The target was a bacterial sulfurtransferase: MTDHPLDTKGLQCPLPVLRARKAIRAIAIGETLTVEATDPGARKDFPAFCEATGNRLLSVGEQDGILRFVIERTA

The starting binder was an antibody Fv: VH: EVQLVQSGAEVKKPGASVKVSCKASGYISDIQYMHWVRQAPGQGLEWIGGIFLPAGNTIYRRKFQGRVTMTADTSTSTVYMELSSLRSEDTAVYYCARQDDIPLAYWGQGTLVTVSS VL: DVQVTQSPSSLSASVGDRVTITCRSSQSLLPSPGDNGLSWYLHKPGKAPQLLIYEASNRASGVPDRFSGSGSGTDFTLTISSLQPEDFATYYCMQPQNSPFTFGQGTKVEIK

The predicted pose of the binder on its target:
Amino acid sequence: MTDHPLDTKGLQCPLPVLRARKAIRAIAIGETLTVEATDPGARKDFPAFCEATGNRLLSVGEQDGILRFVIERTA
Amino acid sequence: EVQLVQSGAEVKKPGASVKVSCKASGYISDIQYMHWVRQAPGQGLEWIGGIFLPAGNTIYRRKFQGRVTMTADTSTSTVYMELSSLRSEDTAVYYCARQDDIPLAYWGQGTLVTVSS
Amino acid sequence: DVQVTQSPSSLSASVGDRVTITCRSSQSLLPSPGDNGLSWYLHKPGKAPQLLIYEASNRASGVPDRFSGSGSGTDFTLTISSLQPEDFATYYCMQPQNSPFTFGQGTKVEIK
Repeated sequence: MTDHPLDTKGLQCPLPVLRARKAIRAIAIGETLTVEATDPGARKDFPAFCEATGNRLLSVGEQDGILRFVIERTA
Repeated sequence: EVQLVQSGAEVKKPGASVKVSCKASGYISDIQYMHWVRQAPGQGLEWIGGIFLPAGNTIYRRKFQGRVTMTADTSTSTVYMELSSLRSEDTAVYYCARQDDIPLAYWGQGTLVTVSS
Repeated sequence: DVQVTQSPSSLSASVGDRVTITCRSSQSLLPSPGDNGLSWYLHKPGKAPQLLIYEASNRASGVPDRFSGSGSGTDFTLTISSLQPEDFATYYCMQPQNSPFTFGQGTKVEIK
């Protein structure tokens, strides 16, 4: 329902995930965090982050070299 | 406080493998990166790679790709680095280092690996 | 790979001197302060490296306030405002923004 953007463009492993961990703890259960990243490693890191933290990865996209992850806080 | 304790020194012959352990104690967050860095005699610090915990995802510096394997045993809070096909140039002190929010903030005591014929 | 290059490679100084070490990155390091930026480490023989500065200018816990970091983009500086006998060590900068993480070649600081 409520979405929270997080910009990690230009950051590399592990910074996008560490920023996302901080951000997702600050939103309510059921809300989403939309992360933008340019680090190719993010494709592996964000699914692993969601599995490790018990949050749901709703979508993964890419446009113009920008990766976009939509993550629902479920826990 | 986080403490990282590494396994003891190793002496190996060229062509062998070595496996170094790094056990973490104290506060351990649900997300962390464990890195390995080495220093050969008379040289600077060189990053080898890292493992994302608890998922086990790895990233290796290209020059070590194919020779290095990093693994973890979450039940013992221990990470491992195995380096194969050892050469004399691999003689170094090997450090594990932990990253949470701050890059390479906590370091193990180091493990000397000597490769000699 | 992003190269980081330190200057000087070594220096000699007296207790109480102001010491400046520079680090130049081959690519601009994105956002500083408050994000990642460049880190500085102190390393003595037989001991593990010790983090001094992270995100270009943030002093790590327990690090004396005579150590300071500054800079952004490609140019970064570590300053020791009043050198103490325990500051004899090799200092390394490191960039953690791009894989592989890369260290500068080190700056050996000798007292005297």

The site was mostly helical. One stretch, from L15 to R25, combined the hydrophobic L15, V17 and L18 with the basic R19, R21, K22 and R25. Another, from G41 to T53, placed the oppositely charged K44 and D45 beside a nonpolar patch of A48, F49 and A52. The loop from G10 to P14 completed the surface. Target residues carry no prefix here, while binder residues are marked H: for the heavy chain or L: for the light chain and numbered sequentially along each. All structures and outcomes were computed, so read every effect on binding as a prediction.

In the starting model, H:D30 formed salt bridges with R21 and R25, H:D101 with R21, and L:D35 with R19. H:I31 lay against R21, F49 and T53, H:Y33 against C13 and P14, H:F52 against V17, and H:P54 against A52. The backbones of H:I31 and L:S99 hydrogen-bonded to R21 and Q12, respectively. Each variant was made from and compared with the working design, meaning the best one up to that point.

H:D101→E left computed binding about the same and was not kept. In CDR-H3, the aspartate had paired with R21, whereas the longer glutamate paired with R25, one helical turn away. With several arginines on this face, an acidic side chain could apparently change partners at little cost.

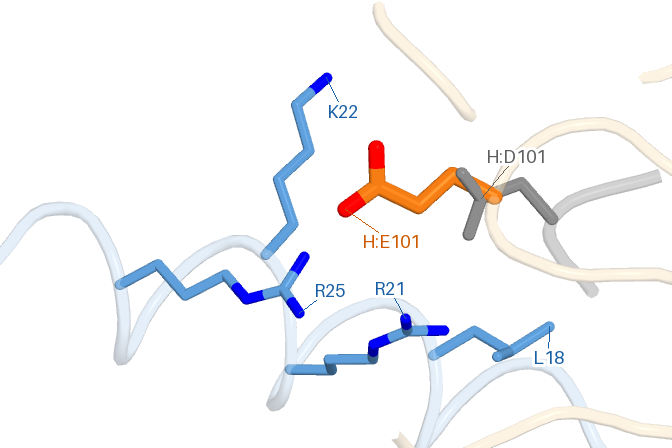
H:D101→E, with the old side chain in gray, the new one in orange, and target residues L18, R21, K22 and R25 in blue. Here and below, any dashes link polar atoms that lie close in one sampled model; only those that persist from model to model count as bonds in the text.

H:D101→M ranked worse than the working design. Methionine has no charge with which to replace the salt bridge to R21, and the variant could not be placed reliably on the target. Since glutamate had been tolerated, the missing negative charge was a likelier cause than the added length.

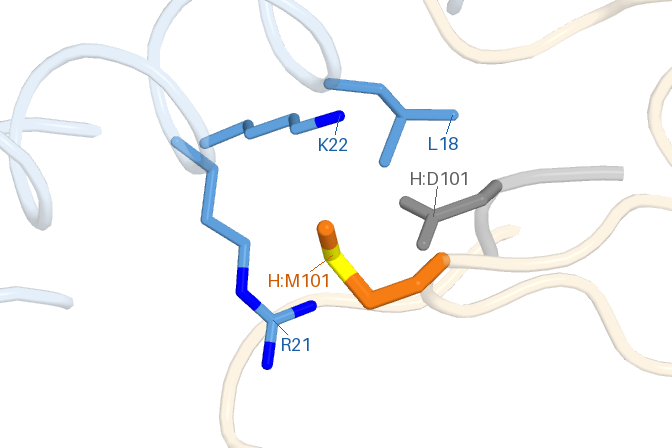
H:D101→M beside target residues L18, R21 and K22.

L:G34→E was predicted to be tolerated, without a gain. The CDR-L1 glycine had made no lasting contact with the target, and the glutamate only grazed R19. An acid suits an arginine in principle, but this one formed no salt bridge, which may be why it added nothing.

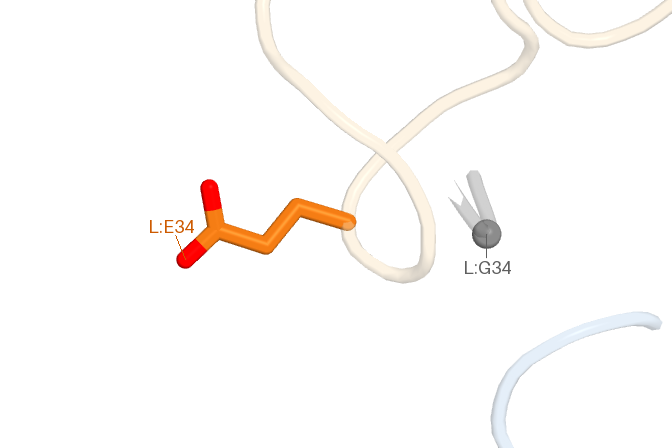
L:G34→E, with the old binder overlaid on the new pose and no target residue near enough to be drawn.

With L:Q97→R, the ranking hardly moved. The CDR-L3 glutamine had lightly brushed G10, L11 and Q12, while the arginine brought its positive charge near R19. Like charges would ordinarily repel, so the contacts did not fully explain the lack of a penalty. The starting sequence remained the working design.

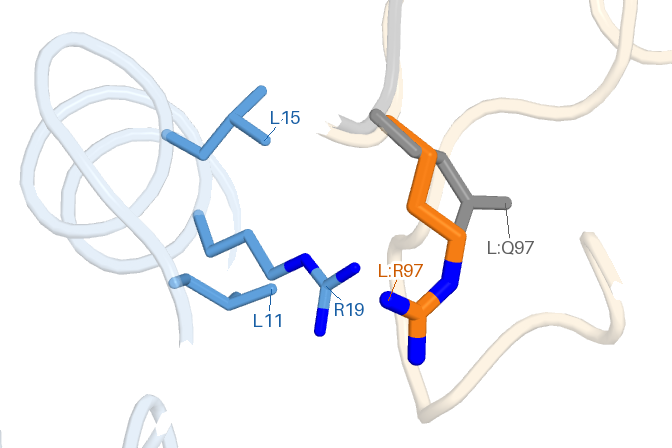
L:Q97→R near target residues L11, L15 and R19, with the old binder overlaid on the new pose.

Computed binding went down with H:F52→K. The CDR-H2 phenylalanine had rested against V17, and with lysine the model gave no dependable binding geometry. Replacing an aromatic ring with a flexible, charged chain probably gave up a hydrophobic contact, and it would also be costly to strip water from that charge next to a valine.

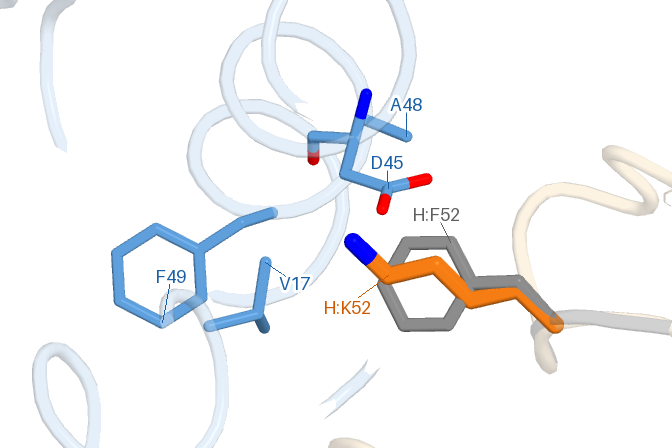
H:F52→K among target residues V17, D45, A48 and F49, with the variant overlaid on the earlier design's pose.

H:D100→S ranked level with the working design and was not adopted. Unlike its neighbour H:D101, this aspartate had no salt bridge and only skimmed L18, so there may have been little to lose. The variant's placement was uncertain, which left the serine's contacts unknown.

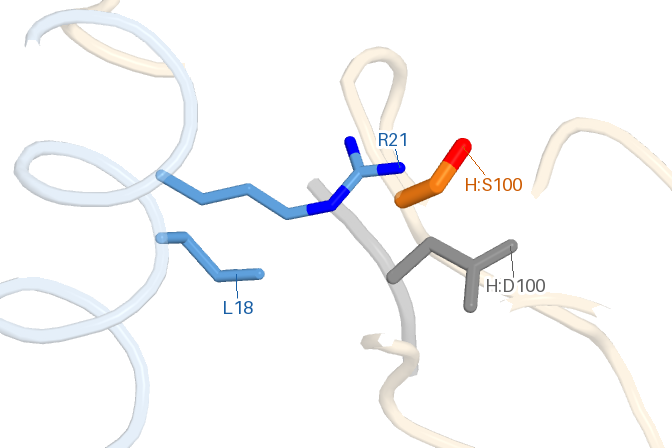
H:D100→S next to target residues L18 and R21.

L:N36→W was expected neither to help nor to hurt. The CDR-L1 asparagine had no consistent partner on the target, whereas the much larger tryptophan reached L18. An indole ring against a leucine is a reasonable hydrophobic match, and the contacts did not show why it brought no benefit. The asparagine stayed.

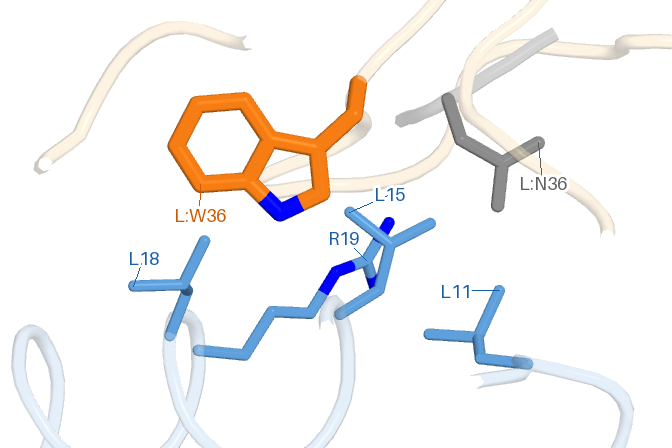
L:N36→W with target residues L11, L15, L18 and R19.

H:A55→S/L:P33→F ranked far better and became the working design. In CDR-H2, the alanine had only just reached A48. The serine sat against K44 and D45, hydrogen-bonding to K44 through its backbone and to D45 through its side chain. In CDR-L1, the proline had made no steady contact, and the phenylalanine lightly met R19 and K22.

Contacts also appeared elsewhere, between H:D30 and T53, H:P54 and A48, and H:N57 and D45. A small hydroxyl group suits a carboxylate partner and may have helped CDR-H2 settle against the helix. Neither substitution was tried alone, however, so the gain belonged to the pair.

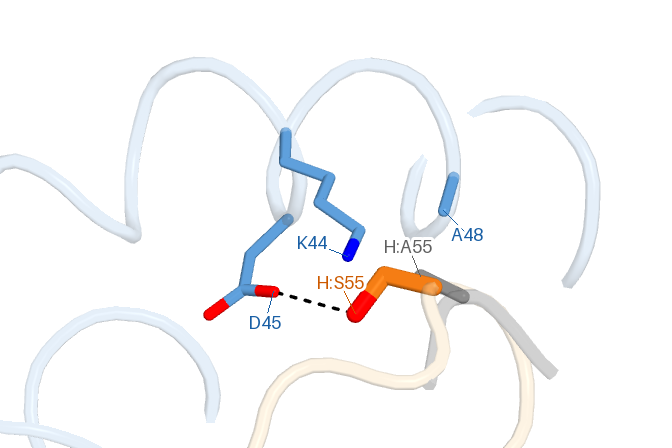
H:A55→S beside target residues K44, D45 and A48, with the old binder overlaid on the new pose.

H:D101→G/L:F33→G was predicted to be damaging. In the working design, H:D101 now bridged to both R21 and R25, and glycine retained only a faint contact with R21. At L:33, glancing contact with R19 and K22 shrank to R19 alone. L:D35 also lost its salt bridge to R19, although H:D100 gained one to R21 and H:N57 hydrogen-bonded to the G41 backbone. The result fitted a need for an acid at H:101, but the lost phenylalanine or more flexible loops could have contributed.

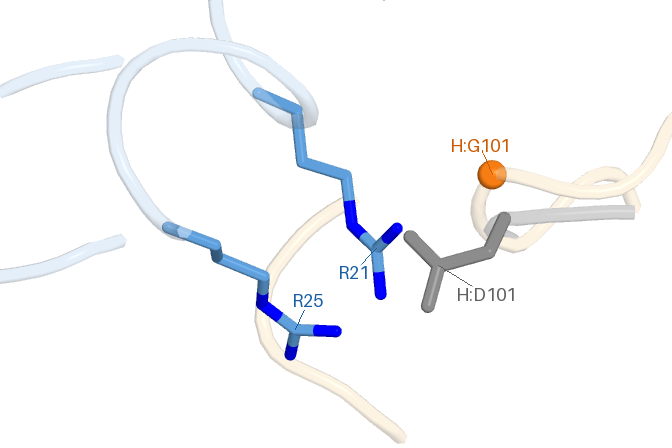
H:D101→G with target residues R21 and R25.

H:Y33→F/L:S99→I made no clear difference to computed binding, and the pair was not carried forward. Without its hydroxyl, the CDR-H1 ring still met P14, V17 and L18 but no longer C13. In CDR-L3, isoleucine exchanged the serine's hydrogen bond to the C13 backbone for packing against Q12 and P14. H:N57 gained a hydrogen bond to the G41 backbone. This variant alone could not distinguish two neutral substitutions from two that cancelled.

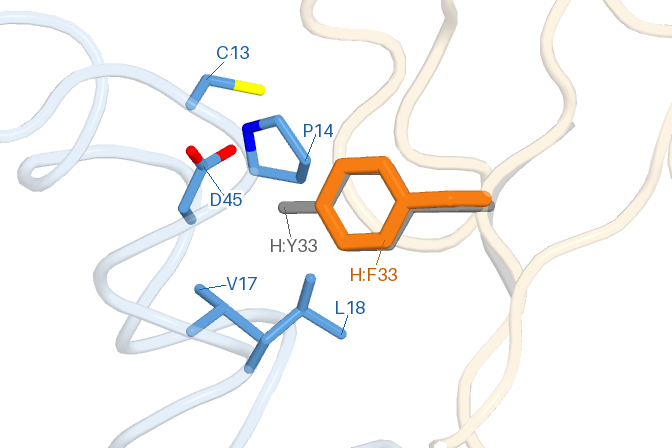
H:Y33→F among target residues C13, P14, V17, L18 and D45.

Computed binding fell sharply with H:S55→R/L:N36→E. The serine had been hydrogen-bonded to K44 and D45, while the asparagine had only a marginal contact with K22. No reliable arrangement emerged for the variant. A bulky cation beside K44 was a plausible cause, though its effect could not be separated from that of the glutamate.

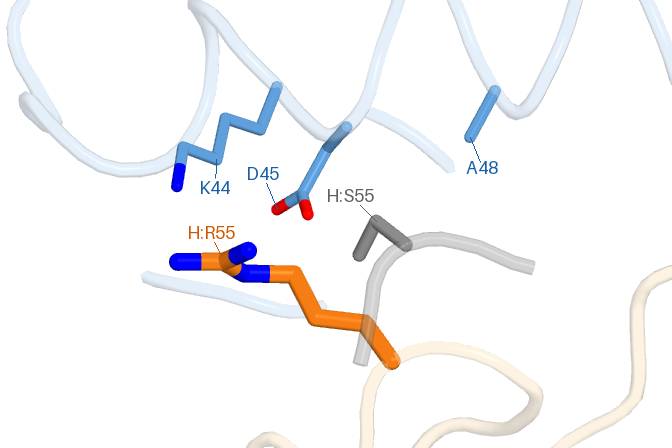
H:S55→R near target residues K44, D45 and A48.

H:N57→K ranked far worse. The CDR-H2 asparagine had lain against D45 and hydrogen-bonded to it, and the lysine variant could not be positioned with confidence. Lysine might seem a natural partner for D45, but it is longer than asparagine and would bring a positive charge near K44. A short, neutral hydrogen-bonding group probably fitted this spot better.

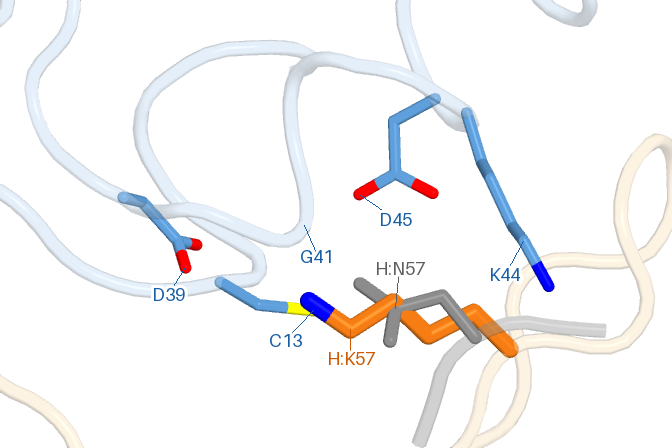
H:N57→K with target residues C13, D39, G41, K44 and D45.

L:G34→W/L:E55→W ranked about the same, leaving the working design unchanged. Where the glycine had grazed R19 and K22, tryptophan spread across target residues L6, R19, K22 and A23. In CDR-L2, the glutamate's salt bridge to K22 disappeared, and its replacement found no stable contact. The new packing may have offset the lost charge pair, or both may have mattered little.

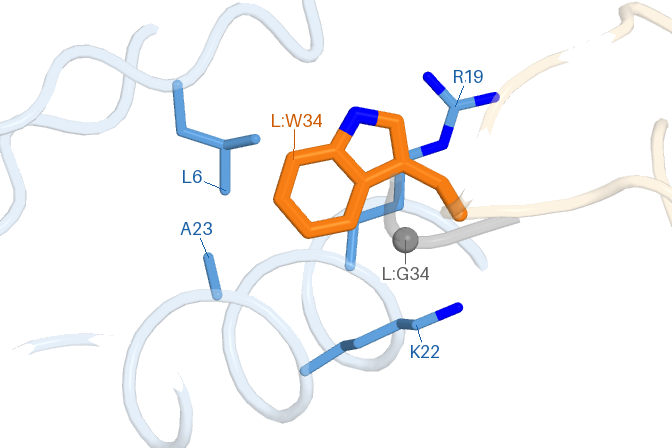
L:G34→W beside target residues L6, R19, K22 and A23.

H:S55→K was expected to hurt binding severely. The serine's close fit and hydrogen bonds at K44 and D45 gave way to a complex too uncertain to interpret. With no second substitution involved, a long, basic side chain here was enough to cause a large predicted loss. That supported the suspicion about the earlier arginine, without separating size from charge.

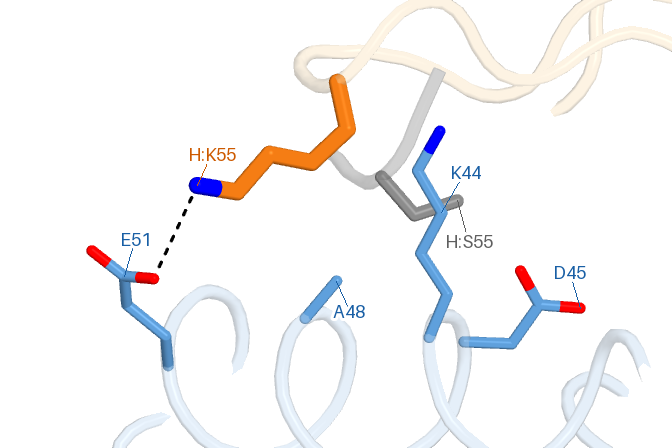
H:S55→K near target residues K44, D45, A48 and E51.

H:Y33→F on its own raised computed binding and entered the working design. The tyrosine had contacted C13, P14, V17 and L18, while the phenylalanine kept to C13 and P14, and H:I59 newly leaned on Q12. This largely nonpolar patch may favor a ring with no hydroxyl to bury, although the ring's own contacts did not account for the gain. The comparison also suggested that L:S99→I had masked the benefit earlier, perhaps by removing the hydrogen bond to C13.

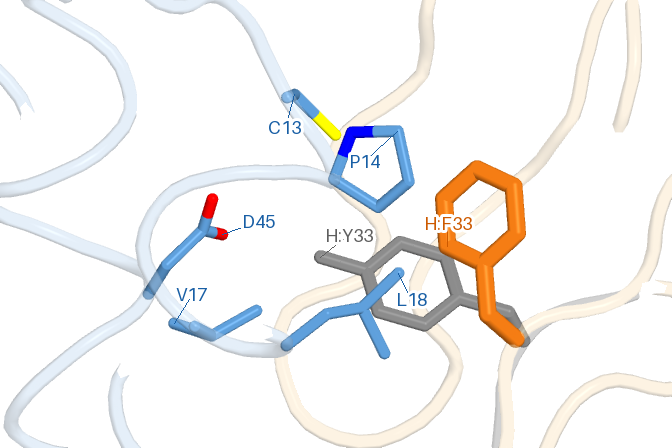
H:Y33→F as a single substitution, with target residues C13, P14, V17, L18 and D45.

H:S55→D was predicted to be highly damaging. The aspartate lay against K44 and A48, but it lacked the serine's hydrogen bonds and put a negative charge close to D45. The contact between H:I59 and Q12 was lost too. Both signs of charge had now fared badly here, plausibly because the adjacent K44 and D45 present a like charge to either one.

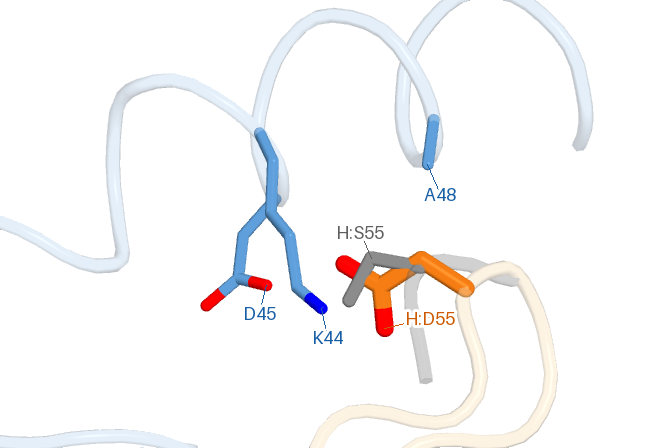
H:S55→D beside target residues K44, D45 and A48.

L:Q97→Y was predicted to be advantageous and was carried forward. The glutamine had been in only slight contact with L11, L15 and R19, whereas the tyrosine settled against L11. Its neighbour L:N98 also gained contact with L11 and hydrogen bonds to the backbones of G10 and Q12, while H:F33 lost contact with C13. The aromatic ring may have steadied CDR-L3 along the target loop in a way that the charged arginine had not.

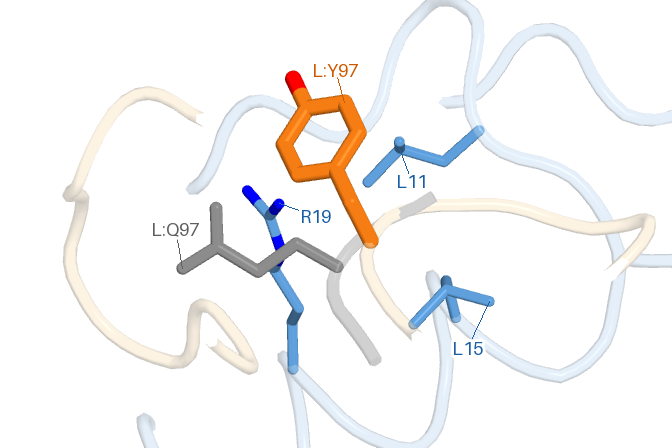
L:Q97→Y with target residues L11, L15 and R19.

After L:G37→E, computed binding stayed roughly where it was, and the glycine was retained. This CDR-L1 position had lacked a steady contact, and the glutamate formed a salt bridge with K22. H:N57 gained contact with K44 and a hydrogen bond to the G41 backbone, and L:P31 met R19. However, L:Y97 came away from L11, so the gains and the loss may have balanced.

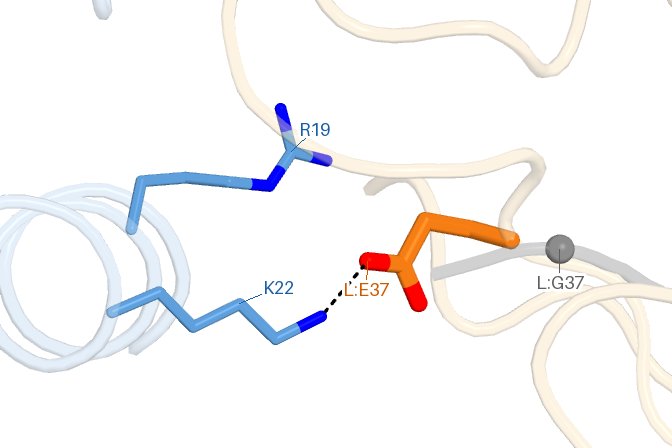
L:G37→E next to target residues R19 and K22.

The best design overall carried H:Y33→F/H:A55→S/L:P33→F/L:Q97→Y. It ranked far better than the start, and its interface was modelled with confidence.

Its sequence was: VH: EVQLVQSGAEVKKPGASVKVSCKASGYISDIQFMHWVRQAPGQGLEWIGGIFLPSGNTIYRRKFQGRVTMTADTSTSTVYMELSSLRSEDTAVYYCARQDDIPLAYWGQGTLVTVSS VL: DVQVTQSPSSLSASVGDRVTITCRSSQSLLPSFGDNGLSWYLHKPGKAPQLLIYEASNRASGVPDRFSGSGSGTDFTLTISSLQPEDFATYYCMQPYNSPFTFGQGTKVEIK

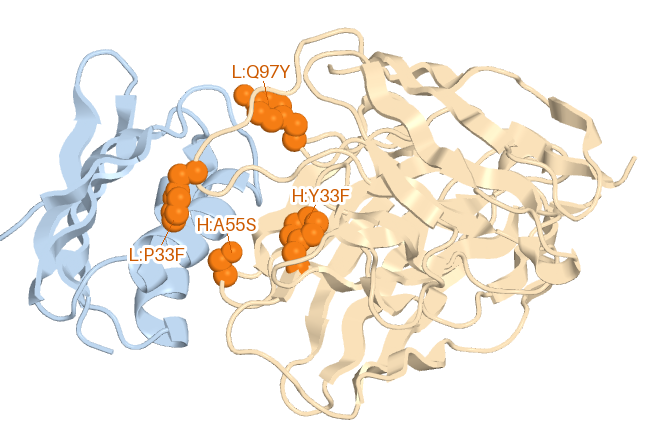
The whole final complex, with the target in pale blue, the binder in pale orange, and the side chains that differ from the start as orange spheres.

Taken together, the predictions favored acidic side chains facing the target's basic helix. In the final model, H:D30 and H:D101 paired with R21 and L:E55 with K22, while L:S32 hydrogen-bonded to R19. Either aspartate or glutamate served at H:101, but extra acids at L:34 or L:37 brought no predicted gain. Opposite K44 and D45, the preference was for small, neutral hydrogen-bonding residues, namely H:S55 and H:N57.

The nonpolar patches were best matched by hydrophobic and aromatic residues: H:I31 on F49 and T53, H:F33 on P14, H:F52 on V17, H:P54 on A48 and A52, L:Y97 on L11, and L:F101 on P14 and L15. L:F33 lay over K22 and A23, though its own contribution was never isolated. Along the target loop, the polar L:N98 and L:S99 supplied hydrogen bonds to the backbone.

The predictions argued most strongly against a charge of either sign at H:55 and against lysine at H:57. They also disfavored lysine at H:52 and loss of the acid at H:101. Tryptophans in the light-chain loops added contact in places without improving the ranking, so a larger contact surface was not in itself a reason to expect tighter binding.